The target is Ribonuclease P protein component 1 from Thermoproteota.

Target sequence: MERNRHNILFHELIGLDVTILSHSDPHLIGVSGRIVDETMNTLRILLNNGRILTVFKRYGLFETTLPGNTKMVIDGSQILGRPEDRLKRLKSSKI

Starting nanobody, numbered sequentially along the chain: QVQLQESGGGLVQPGGSLRLSCAASGSTDSIYLIGWYRQVPGKERELVATINSDGKARFADSARGRFTISRGNAKNTVYLQMNNLKPEDTAVYYCWSILKENIQEMTWGQGTQVTVSS

All structures and outcomes here are computed predictions, not measurements.

## Mutant 1

Y32→V, L33→D and I98→Y alter CDR1 and CDR3. Binder Y32 rests on target L61, L33 grazes target L21, S22 and L61, and I98 covers target V73.

Predicted affinity comes out far behind that of the starting design, our first template. No reliable pose emerges, so a penalty for putting aspartate beside two leucines is only a guess.

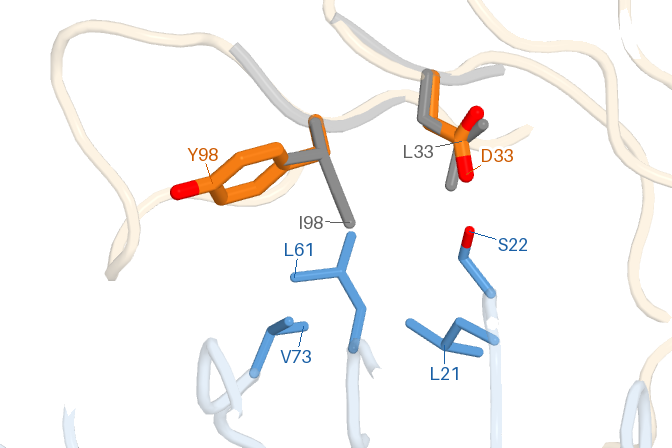
I98→Y and L33→D laid onto the template's pose, with old side chains gray, new ones orange, and target L21, S22, L61 and V73 blue. Each close-up shows one of several predicted models, with close polar atoms joined by dashes; only those that persist from model to model count as bonds in the text.

## Mutant 2

Next come R58→L, F59→I and I103→L. Binder R58 leans on target I29, F59 skims target P26 and I29, and I103 brushes target L61, V73 and D75.

Checked in silico, this looks like a large downgrade. The model cannot place the binder with confidence, leaving the cause open.

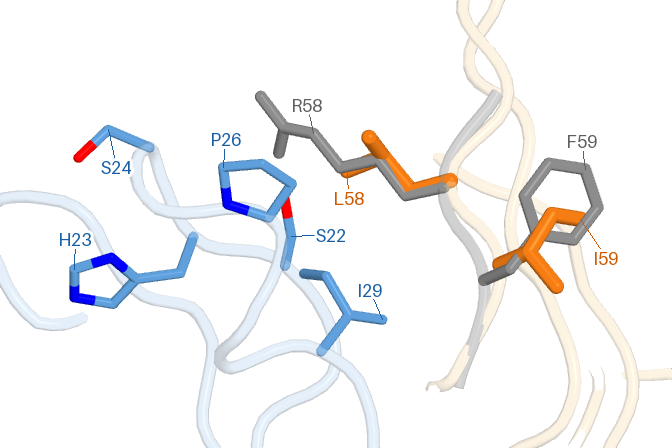
R58→L and F59→I near target H23, P26 and I29.

## Mutant 3

R58→Y and F59→W revisit the patch around target I29, while E105→Y replaces the binder's salt-bridge partner for target R5.

Carrying these, the binder is impaired in predicted binding relative to the template. Y58 lies against target P26 and I29, but W59 finds no lasting contact. Y105 still touches target R5 without pairing with its charge, which may contribute to the loss.

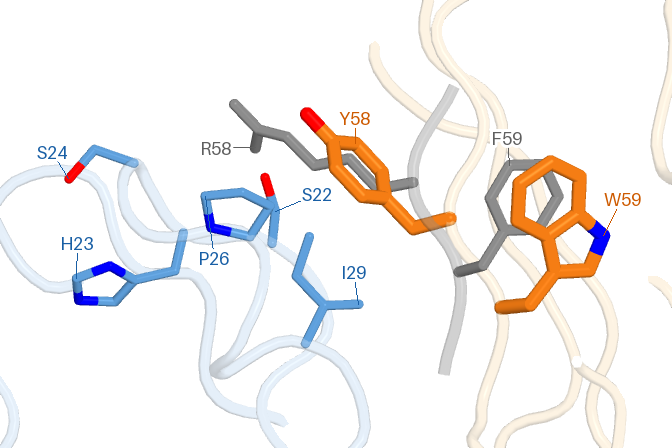
R58→Y and F59→W beside target P26 and I29.

## Mutant 4

R58→N, I98→V and M106→L change three contacts: binder R58 with target I29, I98 with target V73, and M106 with target L21, E63 and V73.

The set is computed to be strongly unfavorable for binding. There is no dependable pose to show why.

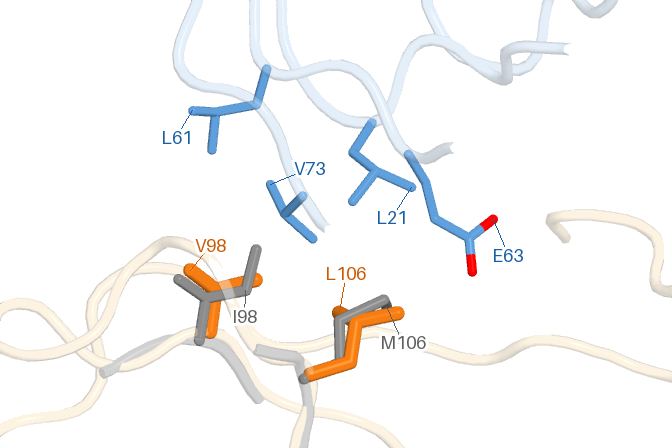
M106→L and I98→V with target L21, E63 and V73.

## Mutant 5

Y32→K, D54→G and R58→Q come together. Binder Y32 sits on target L61 and R58 on target I29, while D54 has no stable partner.

Set against the template, the modelled affinity comes out ahead, and all three replacements carry forward. K32 keeps the contact with target L61, and G54 stays uninvolved. Q58 retains target I29 and adds a hydrogen bond to the backbone of target H23. Glutamine plausibly combines the reach and the amide this site suits, though its contribution is not isolated.

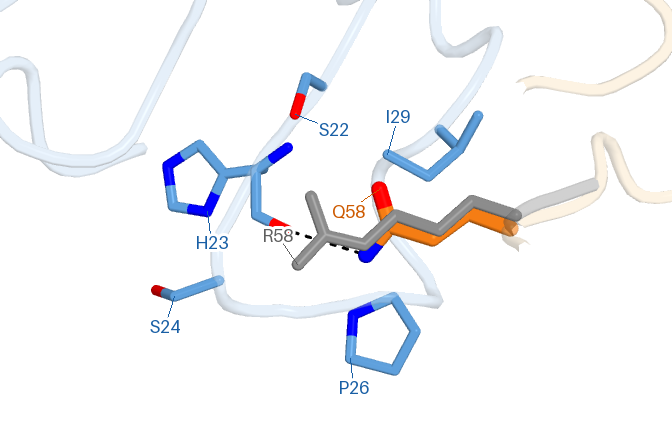
R58→Q beside target S22, H23 and I29.

## Mutant 6

I98→V and Q104→G trim CDR3. Binder I98 touches target V73, while Q104 lays its side chain on target M72 and pairs its backbone with that of V73.

In silico this looks like an upgrade, and it becomes the template. Both contacts with target V73 survive, although G104 gives up M72. Binder K32 now forms a salt bridge with target D75, and L33 settles onto target L21 and L61. The smaller side chains may let CDR1 seat more closely.

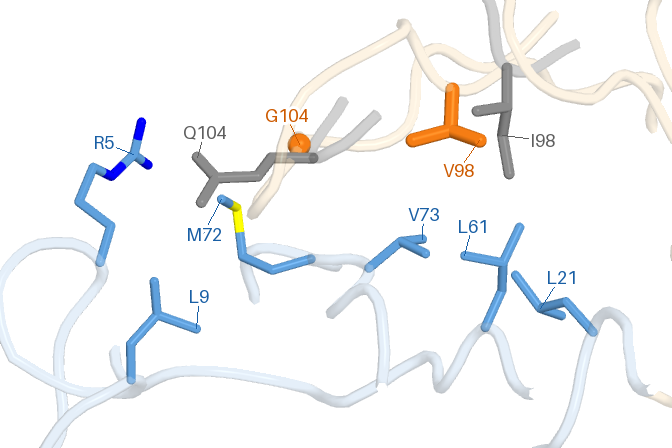
Q104→G and I98→V with target L61, M72 and V73.

## Mutant 7

N52→S changes a binder residue with no persistent contact, and G104→S adds a side chain where the backbone pairs with target V73.

With both, the binder is essentially unchanged in predicted binding, so the template stays. S52 remains free and S104 keeps the backbone bond, suggesting that a small side chain can fit.

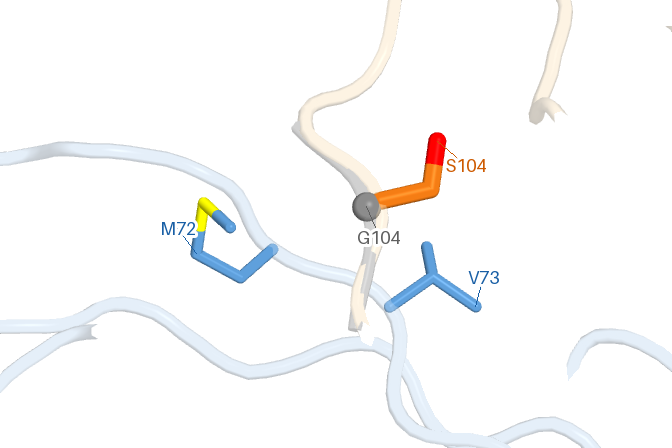
G104→S beside target M72 and V73.

## Mutant 8

G104→S, at the backbone link to target V73, now accompanies A57→P, at a binder position lacking regular target contact.

The pair is predicted to be unfavorable for binding. S104 adds a backbone hydrogen bond to target R5, but binder N102 loses its hold on target D75 and Q78. Proline makes no steady contact, so any harm from it is probably indirect, perhaps through CDR2's shape.

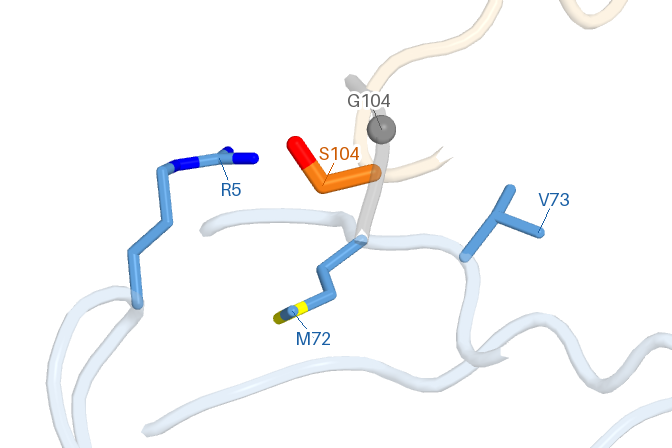
G104→S with target R5, M72 and V73.

## Mutant 9

Here G104→S, opposite target V73, joins T28→V, at a CDR1 position that does not engage the target.

The computed affinity falls behind the template's. S104 again bonds to target R5, but binder K32 and N102 lose their bonds to target D75, and V98 leaves target V73. V28 has no consistent partner, so the contacts do not explain its part.

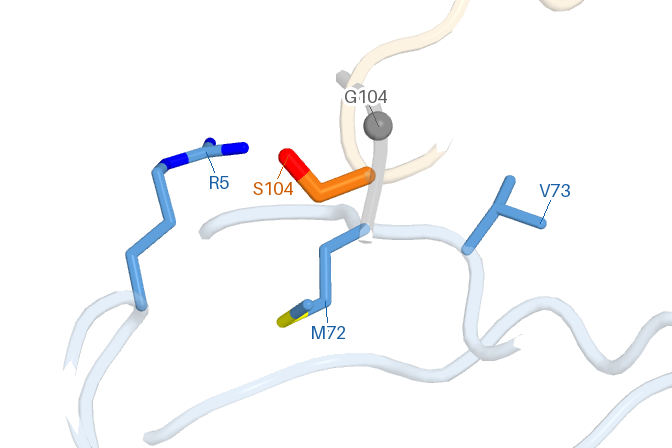
G104→S near target R5, M72 and V73.

## Mutant 10

The replacements are Q58→S and E101→I. In the template, binder Q58 hydrogen-bonds to target S22 and the H23 backbone and rests on I29. Binder E101 only grazes target D75.

The calculation points to a large downgrade. S58 keeps target I29 but neither hydrogen bond, and I101 finds no partner. Binder Y37 and T50 also lose contacts with target L21. Serine is probably too short to stand in for glutamine, though E101→I may share the blame.

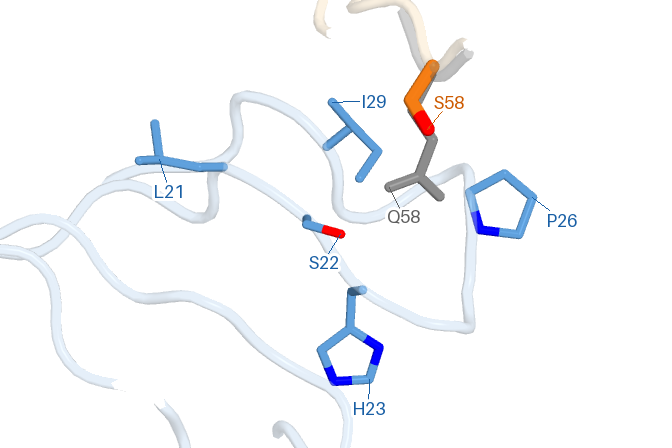
Q58→S with target L21, S22, H23 and I29.

## Mutant 11

V98→L and G104→F enlarge two binder residues that meet target V73, through side chain and backbone respectively.

Carrying them, the binder is expected to bind less well than the template. L98 stays on target V73 and F104 reaches target L9 and M72. However, binder K32 loses its salt bridge and L33 its packing on target L21 and L61. Bulk in CDR3 seems to come at CDR1's expense.

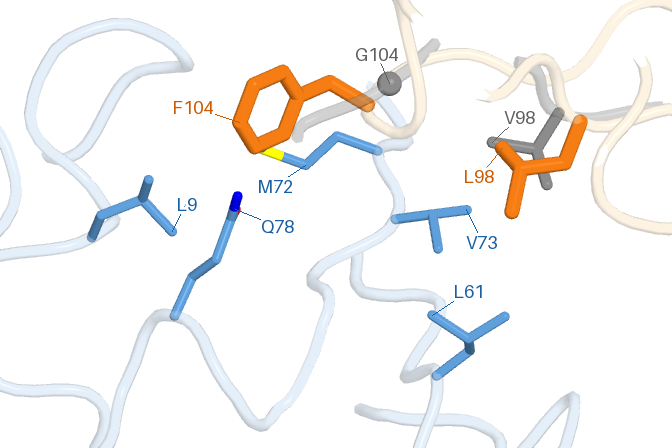
G104→F and V98→L with target L9, M72 and V73.

## Mutant 12

Q58→L removes the amide that bonds to target S22 and H23, and G104→F adds a ring at the backbone link to target V73.

Together they are modelled as highly unfavorable for binding. L58 contacts target P26 and I29, and F104 target L9 and M72. Position 58's hydrogen bonds vanish, as do those from binder T50, R64 and N102 to the target backbone. Added hydrophobic contact apparently cannot repay that loss.

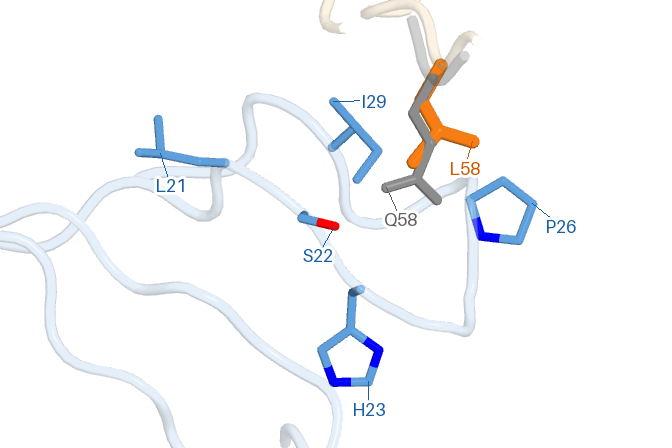
Q58→L beside target S22, H23, P26 and I29.

## Mutant 13

L33→S and V98→T introduce hydroxyls. Binder L33 lies across target L21, S22 and L61, and V98 against target V73.

Predicted affinity comes out behind the template's. T98 preserves its contact, but S33 only skims target L61, and binder T50 loses its bond to the backbone of target L21. This largely nonpolar surface probably offers hydroxyls little in exchange for shedding water.

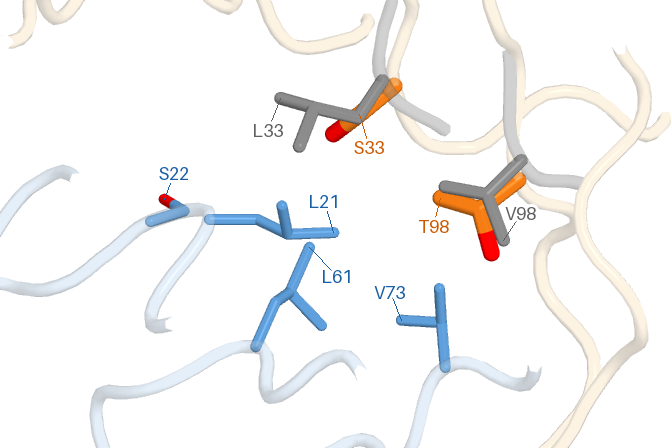
L33→S and V98→T with target L21, L61 and V73.

## Mutant 14

K32→L and N102→S alter two partners of target D75. Binder K32 pairs with its charge and touches target L61, while N102 bonds to its backbone and engages target Q78.

Checked computationally, this looks like a downgrade. S102 reproduces the asparagine's contacts, and L32 keeps target L61 but cannot form the salt bridge. The missing charge is the likelier cause.

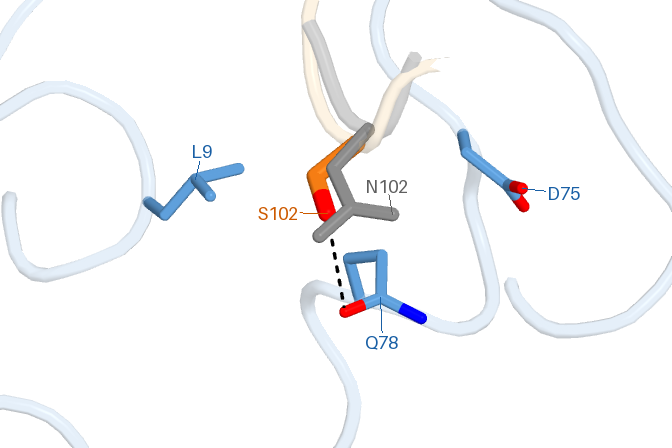
N102→S with target L9, D75 and Q78.

## Mutant 15

K32→Y and G104→Q restore two starting residues. Binder K32 currently meets target L61 and D75, and G104 the backbone of target V73.

With these reversions, predicted binding is impaired relative to the template. Q104 regains target M72, but Y32 lacks the salt bridge and hardly reaches target L61. Binder L33, V98 and N102 each lose a contact too, consistent with lysine and glycine helping the loops seat together.

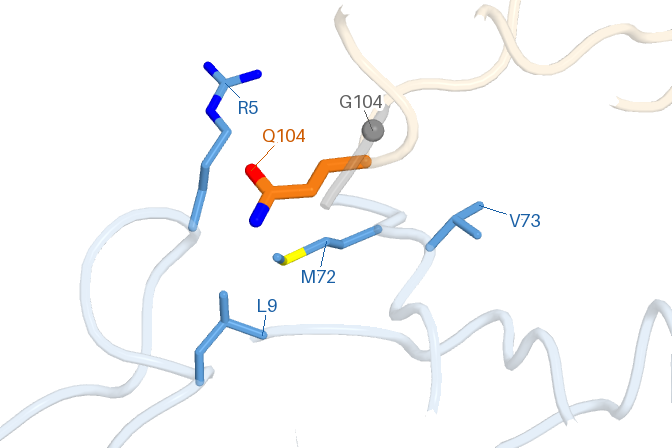
G104→Q near target M72 and V73.

## Mutant 16

T28→V and A57→P, at binder positions without steady contacts, combine with G104→S opposite target V73.

The combination is predicted to be unfavorable for binding. S104 touches target M72 and keeps its backbone bond, but binder K32, T50 and V98 lose contacts with target D75, L21 and V73, respectively. V28 and P57 remain unengaged, so any effect of theirs is presumably indirect.

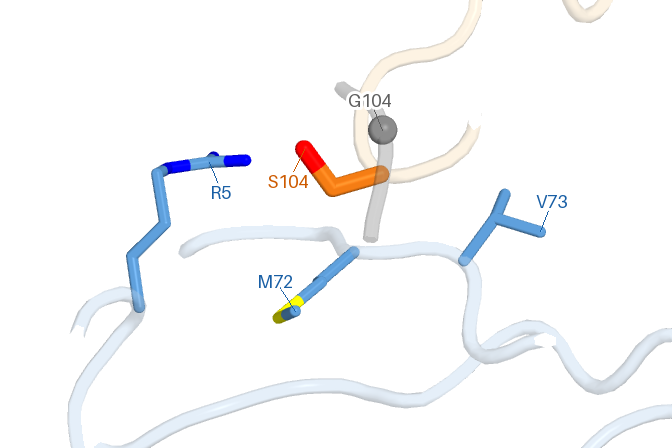
G104→S alongside target R5, M72 and V73.

## What the predictions favor

The best design is mutant 6, carrying Y32→K, D54→G, R58→Q, I98→V and Q104→G. It is predicted to bind far better than the start, with moderate confidence in the modelled interface.

Final sequence: QVQLQESGGGLVQPGGSLRLSCAASGSTDSIKLIGWYRQVPGKERELVATINSGGKAQFADSARGRFTISRGNAKNTVYLQMNNLKPEDTAVYYCWSVLKENIGEMTWGQGTQVTVSS

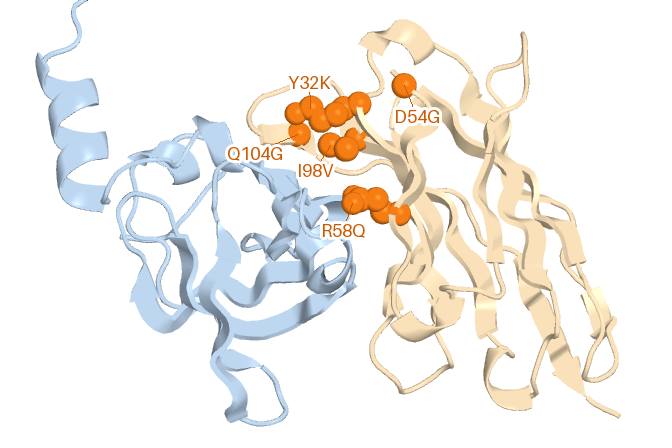
The final complex, with the target pale blue, the binder pale orange and side chains that differ from the start as orange spheres.

The predictions favor hydrophobic cover for target L21, L61 and V73, supplied by binder L33, Y37, L47, W96, V98 and M106. Binder N102, G104 and M106 pair their backbones with the target strand at D75, V73 and K71, while binder I103 rests on target I8, L9 and M72. Around this core, binder K32, R45 and E105 form salt bridges with target D75, E63 and R5, and Q58 hydrogen-bonds to target S22 and H23.

Because replacements came in groups, individual preferences remain inferences. They point to a positive charge at binder position 32, leucine at 33, glutamine at 58, a compact nonpolar residue at 98 and glycine at 104, where serine breaks even in only one combination. The predictions disfavor bulk at 98 and 104, polar residues at 33, and trading hydrogen bonds or salt bridges for extra hydrophobic contact.